Designing a small helical binder for an archaeal RecA

The target is the recombinase RecA from an unclassified Cenarchaeum, and the sequence used here may be just one domain of it. Its site is a mostly helical surface, where hydrophobic side chains mix with arginines and a histidine, next to a hydrophobic patch on strands and loops.

Target sequence: MQLHNIKQILDKFLSQKTTGPDIILCSNPLLKCVFLEKLVHHTNHGVIYLDFDMLYSGYVNSGIFDLPANVLVRRPNLSDWRAEITSIIQTTSAHEYMIIIDSLNGMMTSFGHKRLTLHSIMLMSSLGVNVNTRVIIAAITKKTTDSWKIPGGHTNLPNNMYTLDIADNSAKLTKAT

Starting binder, a minibinder of 78 residues: MKKKKIKALVKFAEEILDELLELAKSAKDEEEFDEKFPKEFEEIVNKHKDFFPDDFLKSFEEFQSFWDMWSDLFKFFK

Here is the predicted structure of the unmutated complex.
């Protein structure tokens, strides 16, 4: 999958300041993973890639993706989460990092607990604010003919929500405001 | 950030996480979790607030608003 305007989209996305986690909604798991791969190659910050879906790791292990030196891939489970998140927070509260959660769906399945997942994400995001550490969440959701299936469907959506799609070999990252 | 402040942030995070993990085991449903966790969270924040600047406490007030929107979003995903 080739994304023609990807550099311009990534420059715009990374230039935006946010105070909470960013969520990127996508209906295509391959597009999601390719976008995240381009994102980690585009940033010069350290990246902690939480690969709950194991798709990114699979592409790295098969040689489809090259793993950049600034990317640390982790696959936490519930039993090691206390130690893992402690290490993450110690790292990402001291220096500007990017934390990628791939995906929200996979994280919720792995932990089996929505509230634990929610508050873990908010903890990482809040404690990284002082160094501009950014938490980026990929989430798989369905797209109907004319709309994305998201809760509320109203004007109170966070400014940190985006939809990712592709048309005519061009990536389309749109705020869901 | 200084080593002393990082250690304080880590200790705060460990206390929050320990409460999260305990409630994940002991609460019978999400309603009980939502009833108990905000009180425990505030107690832990108050215990540590001398280590945090005022703008950090303000961000937790902003998180209450985001929490409601994110909780609705999380219900959408399975």
């Amino acid at each position: 999958m080739q994304l023609h305007n990807i550099k311009q989209i990534l420059d715009k996305f990374l230039s935006q300041k946010t105070t909470g986690p960013d969520i990127i909604l996508c209906s295509n798991p391959l597009l999601k993973c390719v976008f995240l791969e381009k994102l980690v190659h585009h940033t010069n910050h350290g990246v902690i890639y939480l690969d709950f879906d194991m798709l990114y790791s699979g592409y790295v292990n098969s040689g489809i993706f090259d793993l950049p030196a600034n990317v640390l891939v982790r696959r936490p489970n519930l039993s090691d989460w206390r130690a893992e998140i402690t290490s993450i927070i110690q790292t990402t509260s001291a220096h500007e990092y990017m934390i990628i959660i791939d995906s929200l769906n996979g994280m919720m399945t792995s932990f089996g607990h929505k509230r634990l997942t929610l508050h873990s994400i908010m903890l990482m995001s809040s404690l990284g604010v002082n160094v501009n550490t950014r938490v980026i969440i990929a989430a798989i959701t369905k797209k109907t003919t004319d709309s994305w299936k998201i809760p509320g469907g109203h004007t109170n959506l966070p400014n940190n929500m985006y939809t990712l799609d592709i048309a005519d070999n061009s990536a389309k990252l749109t705020k869901a405001t | 950030m200084k080593k002393k402040k990082i250690k304080a942030l880590v200790k705060f995070a460990e206390e929050i996480l320990d409460e999260l993990l305990e409630l994940a085991k002991s609460a019978k449903d999400e309603e009980e979790f939502d009833e108990k966790f905000p009180k425990e969270f505030e107690e832990i924040v108050n215990k540590h607030k001398d280590f945090f600047p005022d703008d950090f406490l303000k961000s937790f007030e902003e998180f209450q608003s985001f929490w409601d929107m994110w909780s609705d979003l999380f219900k959408f995903f399975k």

All structures and outcomes here come from computation, and none has been checked by experiment.

The binder has three helices. Helix 1 lies along the target from Arg82 to Ala94 and also meets Leu116, Leu123 and Leu127. Helix 2 faces the target's His113, Arg115 and His119. Helix 3 and the tail carry aromatic side chains toward its Ile23, Leu104, Leu118 and Met122. Each mutant is compared with the parent, meaning the best design so far. Swaps are always in the binder, and the residues they are said to contact belong to the target.

The first mutant has aspartate in place of Lys75, on helix 3, and it scores level with the parent. The lysine only grazes Lys114, which carries the same charge, whereas the aspartate forms a salt bridge with it. Exposed salt bridges compete with water, which may be why this one brings no clear gain. The swap is not kept.

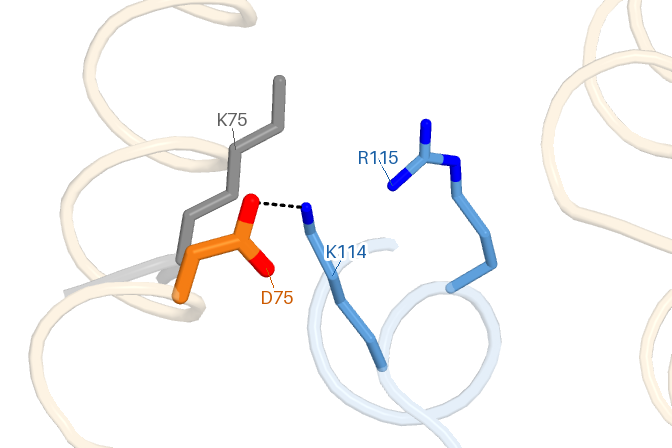
Aspartate in place of Lys75 near the target's Lys114 and Arg115, with the old side chain gray, the new one orange and target residues blue. In every panel, a dashed line is a polar contact in that particular model; some don't hold up in repeat predictions, and the text doesn't count them.

With serine in place of Phe76, predicted binding is essentially unchanged. The ring, at the end of helix 3, rests against the loop residues Lys149, Ile150 and Pro151, and the serine reaches only Pro151. Those extra contacts appear to contribute little, but removing them gains nothing, so Phe76 stays.

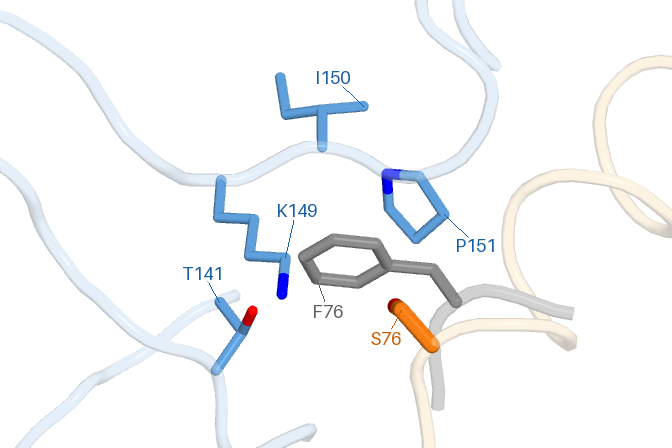
Serine in place of Phe76, with the target's Thr141, Lys149, Ile150 and Pro151.

Lysine in place of Glu30 and serine in place of Phe33, both on helix 2, give a mutant that comes out behind in the prediction. Glu30 forms a salt bridge with Arg115, while the lysine finds no lasting partner. Phe33 lies against His113, Arg115 and His119, while the small serine only brushes the first two. The binder shifts, and helix 1 loses contacts with Ile89, Ala94 and Leu116. Either the reversed charge or the missing ring could be responsible.

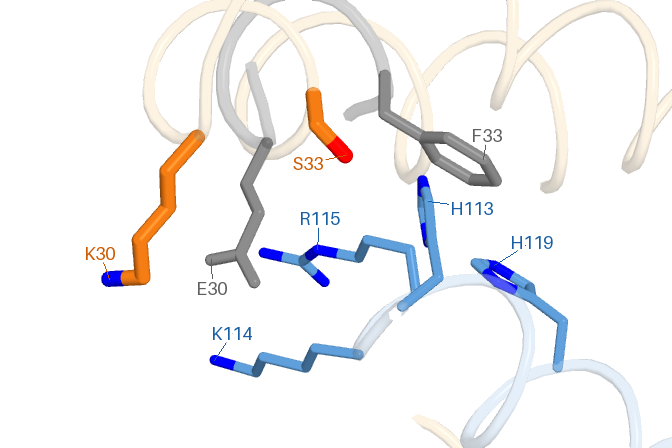
Serine in place of Phe33 and lysine in place of Glu30, with the target's His113, Lys114, Arg115 and His119.

Next come aspartate in place of Leu21 and tyrosine in place of Phe33, and predicted binding is far weaker. Leu21, on helix 1, sits against Arg82 and Leu116. The aspartate loses Leu116 and hardly reaches Arg82, despite their opposite charges. The tyrosine makes a hydrogen bond to His119 but gives up His113, and the binder moves, taking Glu14 away from Arg82 and Thr86. A charge in a hydrophobic spot is a plausible cause, though the two swaps cannot be separated.

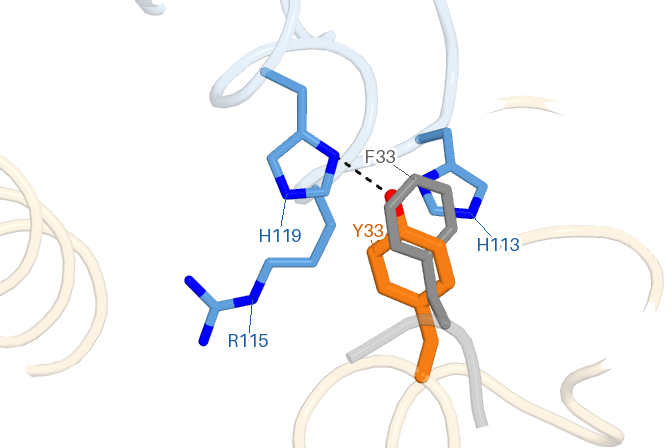
Tyrosine in place of Phe33, with the target's His113, Arg115 and His119.

A mutant with aspartate in place of Glu30 and alanine in place of Phe37 scores below the parent. Aspartate keeps the negative charge but is one carbon shorter, and it touches Arg115 without forming the salt bridge. Alanine, also on helix 2, loses the ring's contact with His119, although the binder's Phe41 now meets that histidine. Both swaps shorten a side chain that reached the target, and either may be costly.

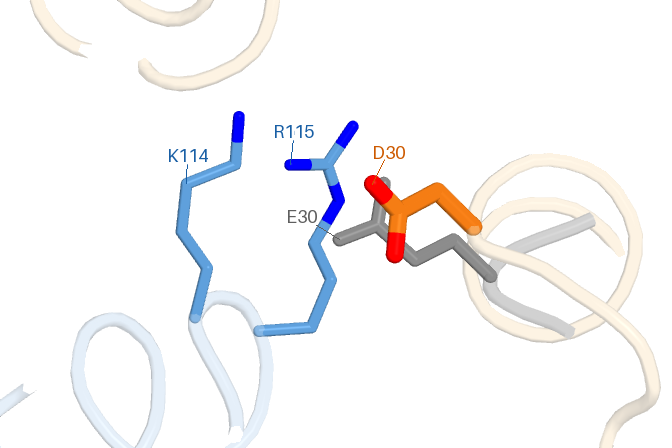
Aspartate in place of Glu30, with the target's Lys114 and Arg115.

Methionine in place of Leu20, together with isoleucine in place of Glu30, makes the binder less likely to bind, by the model. On helix 1, methionine keeps the leucine's neighbours, Leu116 and His119. Isoleucine still touches Arg115 but has no charge to pair with it. Each swap at Glu30 so far has broken this salt bridge in a mutant that falls behind. That suggests the bridge matters, although a second swap was always present.

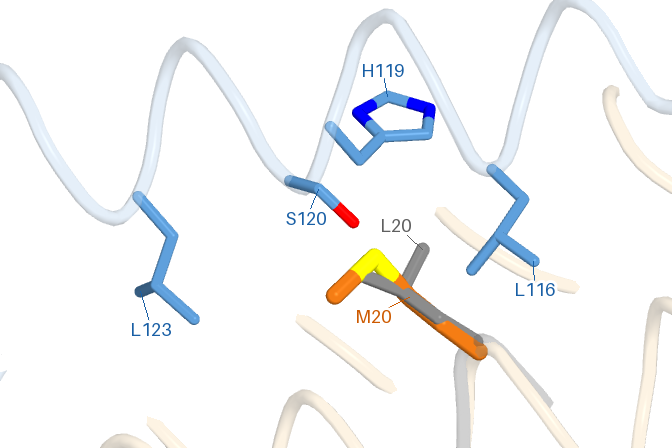
Methionine in place of Leu20, with the target's Leu116, His119, Ser120 and Leu123.

With aspartate in place of Ala13 and alanine in place of Lys78, the design comes out far behind in the prediction. Ala13, on helix 1, fits against Ile89. The aspartate keeps that contact and adds a salt bridge to Arg82 and hydrogen bonds to Arg82 and Thr86. However, the binder shifts, and helix 1 loses its contacts from Ile6, Val10 and Glu14 to Ala94, Gln90 and Thr86. The terminal lysine has only a faint hold near Met108, and the alanine has no stable one. The new polar bonds may come at the price of seating the helix differently.

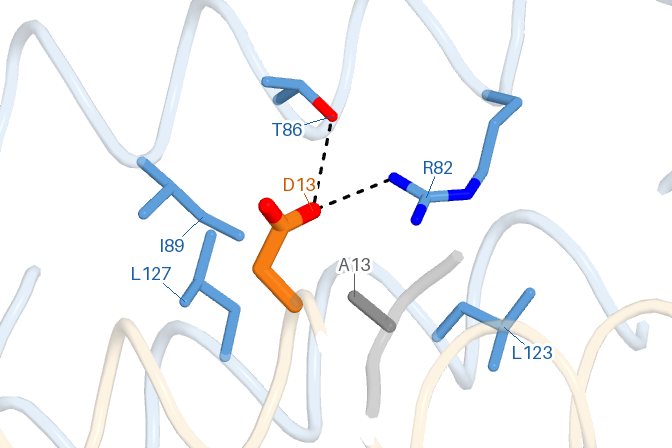
Aspartate in place of Ala13, with the target's Arg82, Thr86, Ile89, Leu123 and Leu127.

Methionine in place of Lys78, on its own, leaves predicted binding about where it was. The lysine skims Asn105, Met108 and Thr109, while the methionine settles against Met108. A chain end is often mobile, so a hydrophobic contact there may be worth little. The parent is still the starting design.

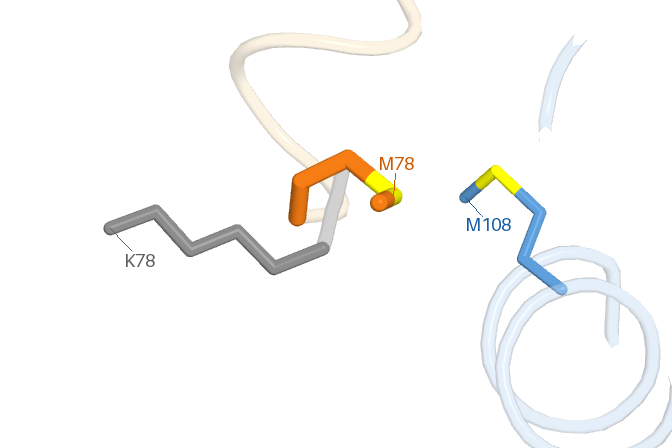
Methionine in place of Lys78, with the target's Met108.

Tyrosine in place of Asp34 and glutamate in place of Ser71 make predicted binding weaker. The tyrosine touches Arg115 but cannot keep the aspartate's salt bridge. The glutamate, where serine only brushed Arg115 and Leu118, supplies a new bridge to that arginine from helix 3. Meanwhile, helix 1 loses contacts with Arg82, Thr86 and Ile89. Bridges to the same residue may not be interchangeable, since they hold different parts of the binder.

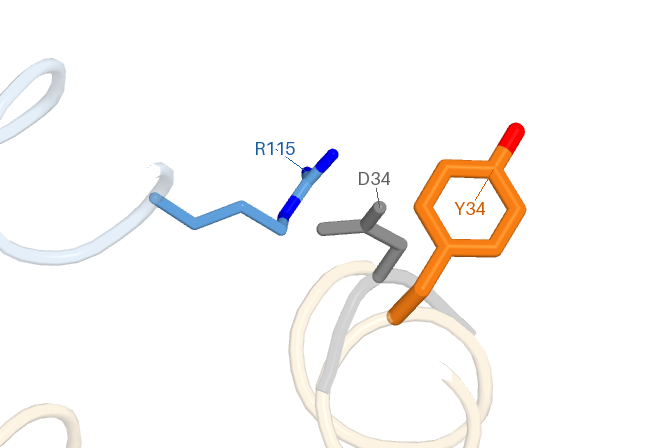
Tyrosine in place of Asp34 near the target's Arg115, with the old binder laid onto the new pose.

Leucine in place of Phe56, on helix 3, comes out ahead in the prediction. The phenylalanine contacts Leu127, and the leucine contacts both Leu127 and Ser126. Nearby, the binder's Ser59 gains a hydrogen bond to Ser126 and its Pro53 meets Asn130, though some contacts further along helix 3 are lost. The smaller side chain, still hydrophobic, probably lets this end of the helix fit more snugly. This mutant becomes the parent.

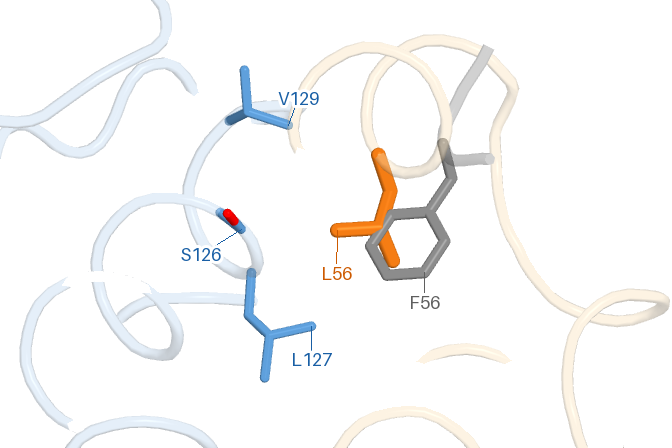
Leucine in place of Phe56, with the target's Ser126, Leu127 and Val129.

Adding methionine in place of Ile16 and tyrosine in place of Phe37 gives a mutant that scores below its new parent. Methionine keeps the helix 1 contact with Leu123. Tyrosine stays against His119 and adds a hydrogen bond to it, while the binder's Phe63 loses touch with that histidine. The contacts offer no clear explanation, but as with tyrosine at position 33, a hydrogen bond to His119 comes without an overall gain.

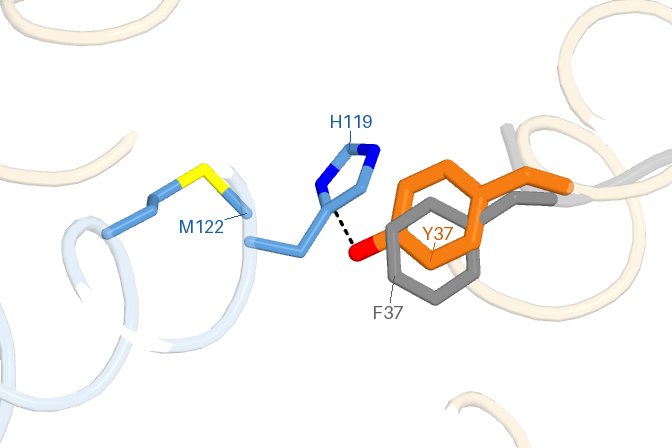
Tyrosine in place of Phe37, with the target's His119 and Met122.

Isoleucine in place of Val10 makes no appreciable difference to the prediction. Valine, on helix 1, touches Gln90, and isoleucine's extra carbon also reaches Ile89. There seems to be room here but little reward for filling it, and Val10 remains.

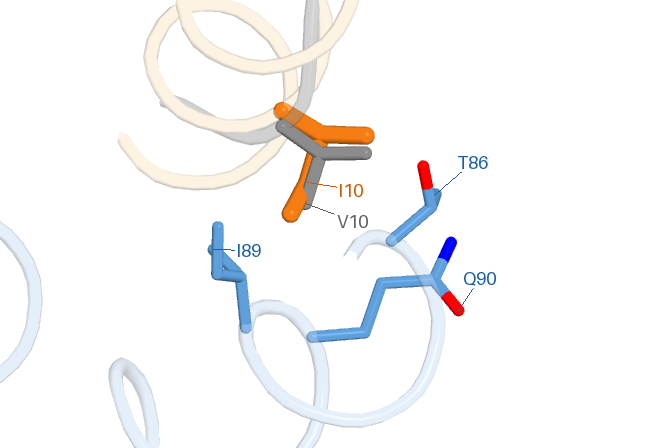
Isoleucine in place of Val10, with the target's Thr86, Ile89 and Gln90.

With phenylalanine in place of Leu73 and aspartate in place of Lys75, the binder is more likely to bind, by the model. In the parent, Leu73 touches Ile23 and Trp148. The larger ring keeps Ile23, leaves Trp148 and reaches Leu104, Pro151, Pro158 and Met161, a hydrophobic setting that suits it. Where the lysine only grazed Lys114, the aspartate forms salt bridges with Lys114 and Arg115. Aspartate alone made no difference in the earlier parent, which hints at a role for the ring, but the gain can be assigned only to the pair. Both swaps join Leu56 in the parent.

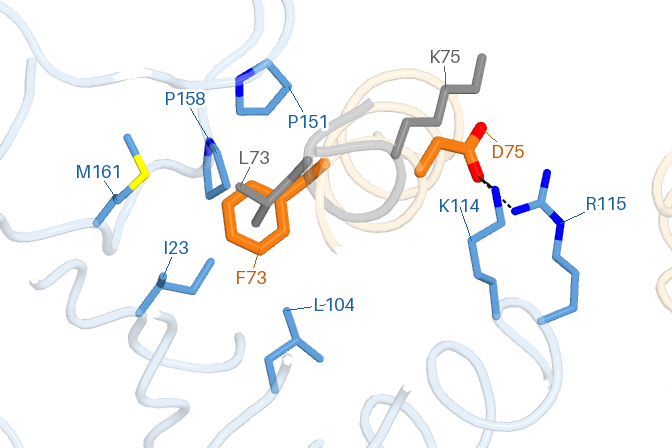
Phenylalanine in place of Leu73 and aspartate in place of Lys75, with the target's Ile23, Leu104, Lys114, Arg115, Pro151, Pro158 and Met161.

Lysine in place of Leu9 and isoleucine in place of Met69 put the mutant far below the parent in the prediction. The lysine still touches Leu127, but brings a charge to a hydrophobic contact on helix 1. Met69, on helix 3, lies along Asn156, Leu157 and Pro158, whereas the shorter, branched isoleucine meets only Pro151. The binder shifts, and its Phe12 loses Leu127. With both ends of the interface disturbed, neither swap can be singled out.

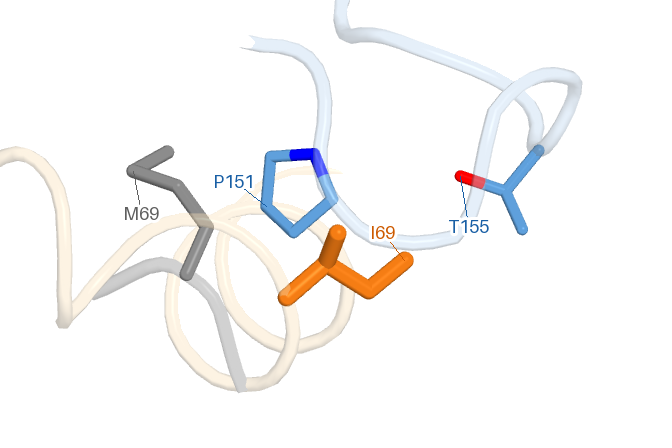
Isoleucine in place of Met69 near the target's Pro151 and Thr155, with the old binder laid onto the new pose.

Predicted binding is also much weaker with leucine in place of Ala13 and alanine in place of Asp18. Leucine adds Thr86 and Leu123 to the contact with Ile89, while the new alanine gives up the salt bridge to Arg82. The binder's Glu14 loses Arg82 and Thr86 as well. Aspartate at position 13 also came with Glu14 leaving Thr86, so a larger side chain there may push helix 1 out of place, though the lost bridge could matter too.

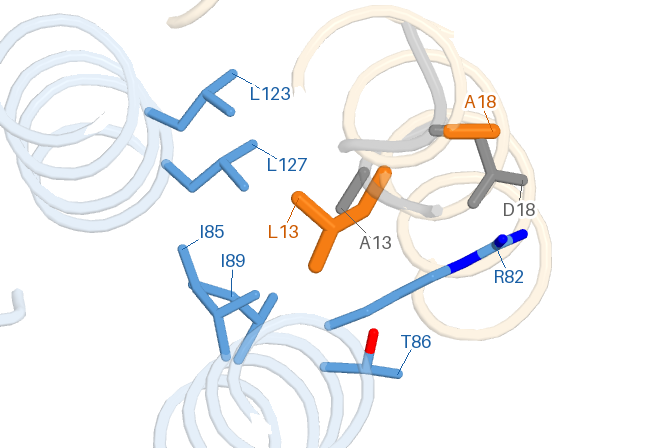
Leucine in place of Ala13 and alanine in place of Asp18, with the target's Arg82, Ile85, Thr86, Ile89, Leu123 and Leu127.

The best design overall therefore differs from the start by Leu56, Phe73 and Asp75, all on helix 3. It comes out far ahead of the start in the prediction, and its interface is modelled with confidence.

Final sequence: MKKKKIKALVKFAEEILDELLELAKSAKDEEEFDEKFPKEFEEIVNKHKDFFPDDLLKSFEEFQSFWDMWSDFFDFFK

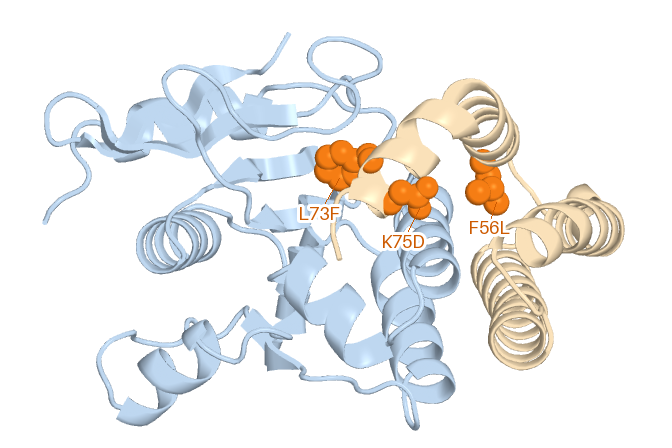
The whole final complex, with the target pale blue, the binder pale orange and the side chains that differ from the start as orange spheres.

For this target, the predictions favor a broad hydrophobic face with acidic residues beside the target's positive charges. On binder helix 3, they favor leucine over phenylalanine at 56, against Ser126 and Leu127, and phenylalanine at 73, in the patch around Ile23 and Leu104, together with aspartate at 75. Trp67, Trp70, Phe74 and Phe77 also cover the target in the best design, but were never varied. Binder positions 10, 76 and 78 tolerate the swaps tried.

The remaining preferences rest on double swaps and are less certain. The predictions favor keeping the binder's Glu30 and Asp34 for the target's Arg115, and its Asp18 for Arg82. They also favor phenylalanines at binder positions 33 and 37 against His119, leucines at 9 and 21, a small alanine at 13 and a long, flexible methionine at 69. They argue against putting charges into the hydrophobic contacts of helix 1, crowding position 13, or trading an established contact for a new polar bond.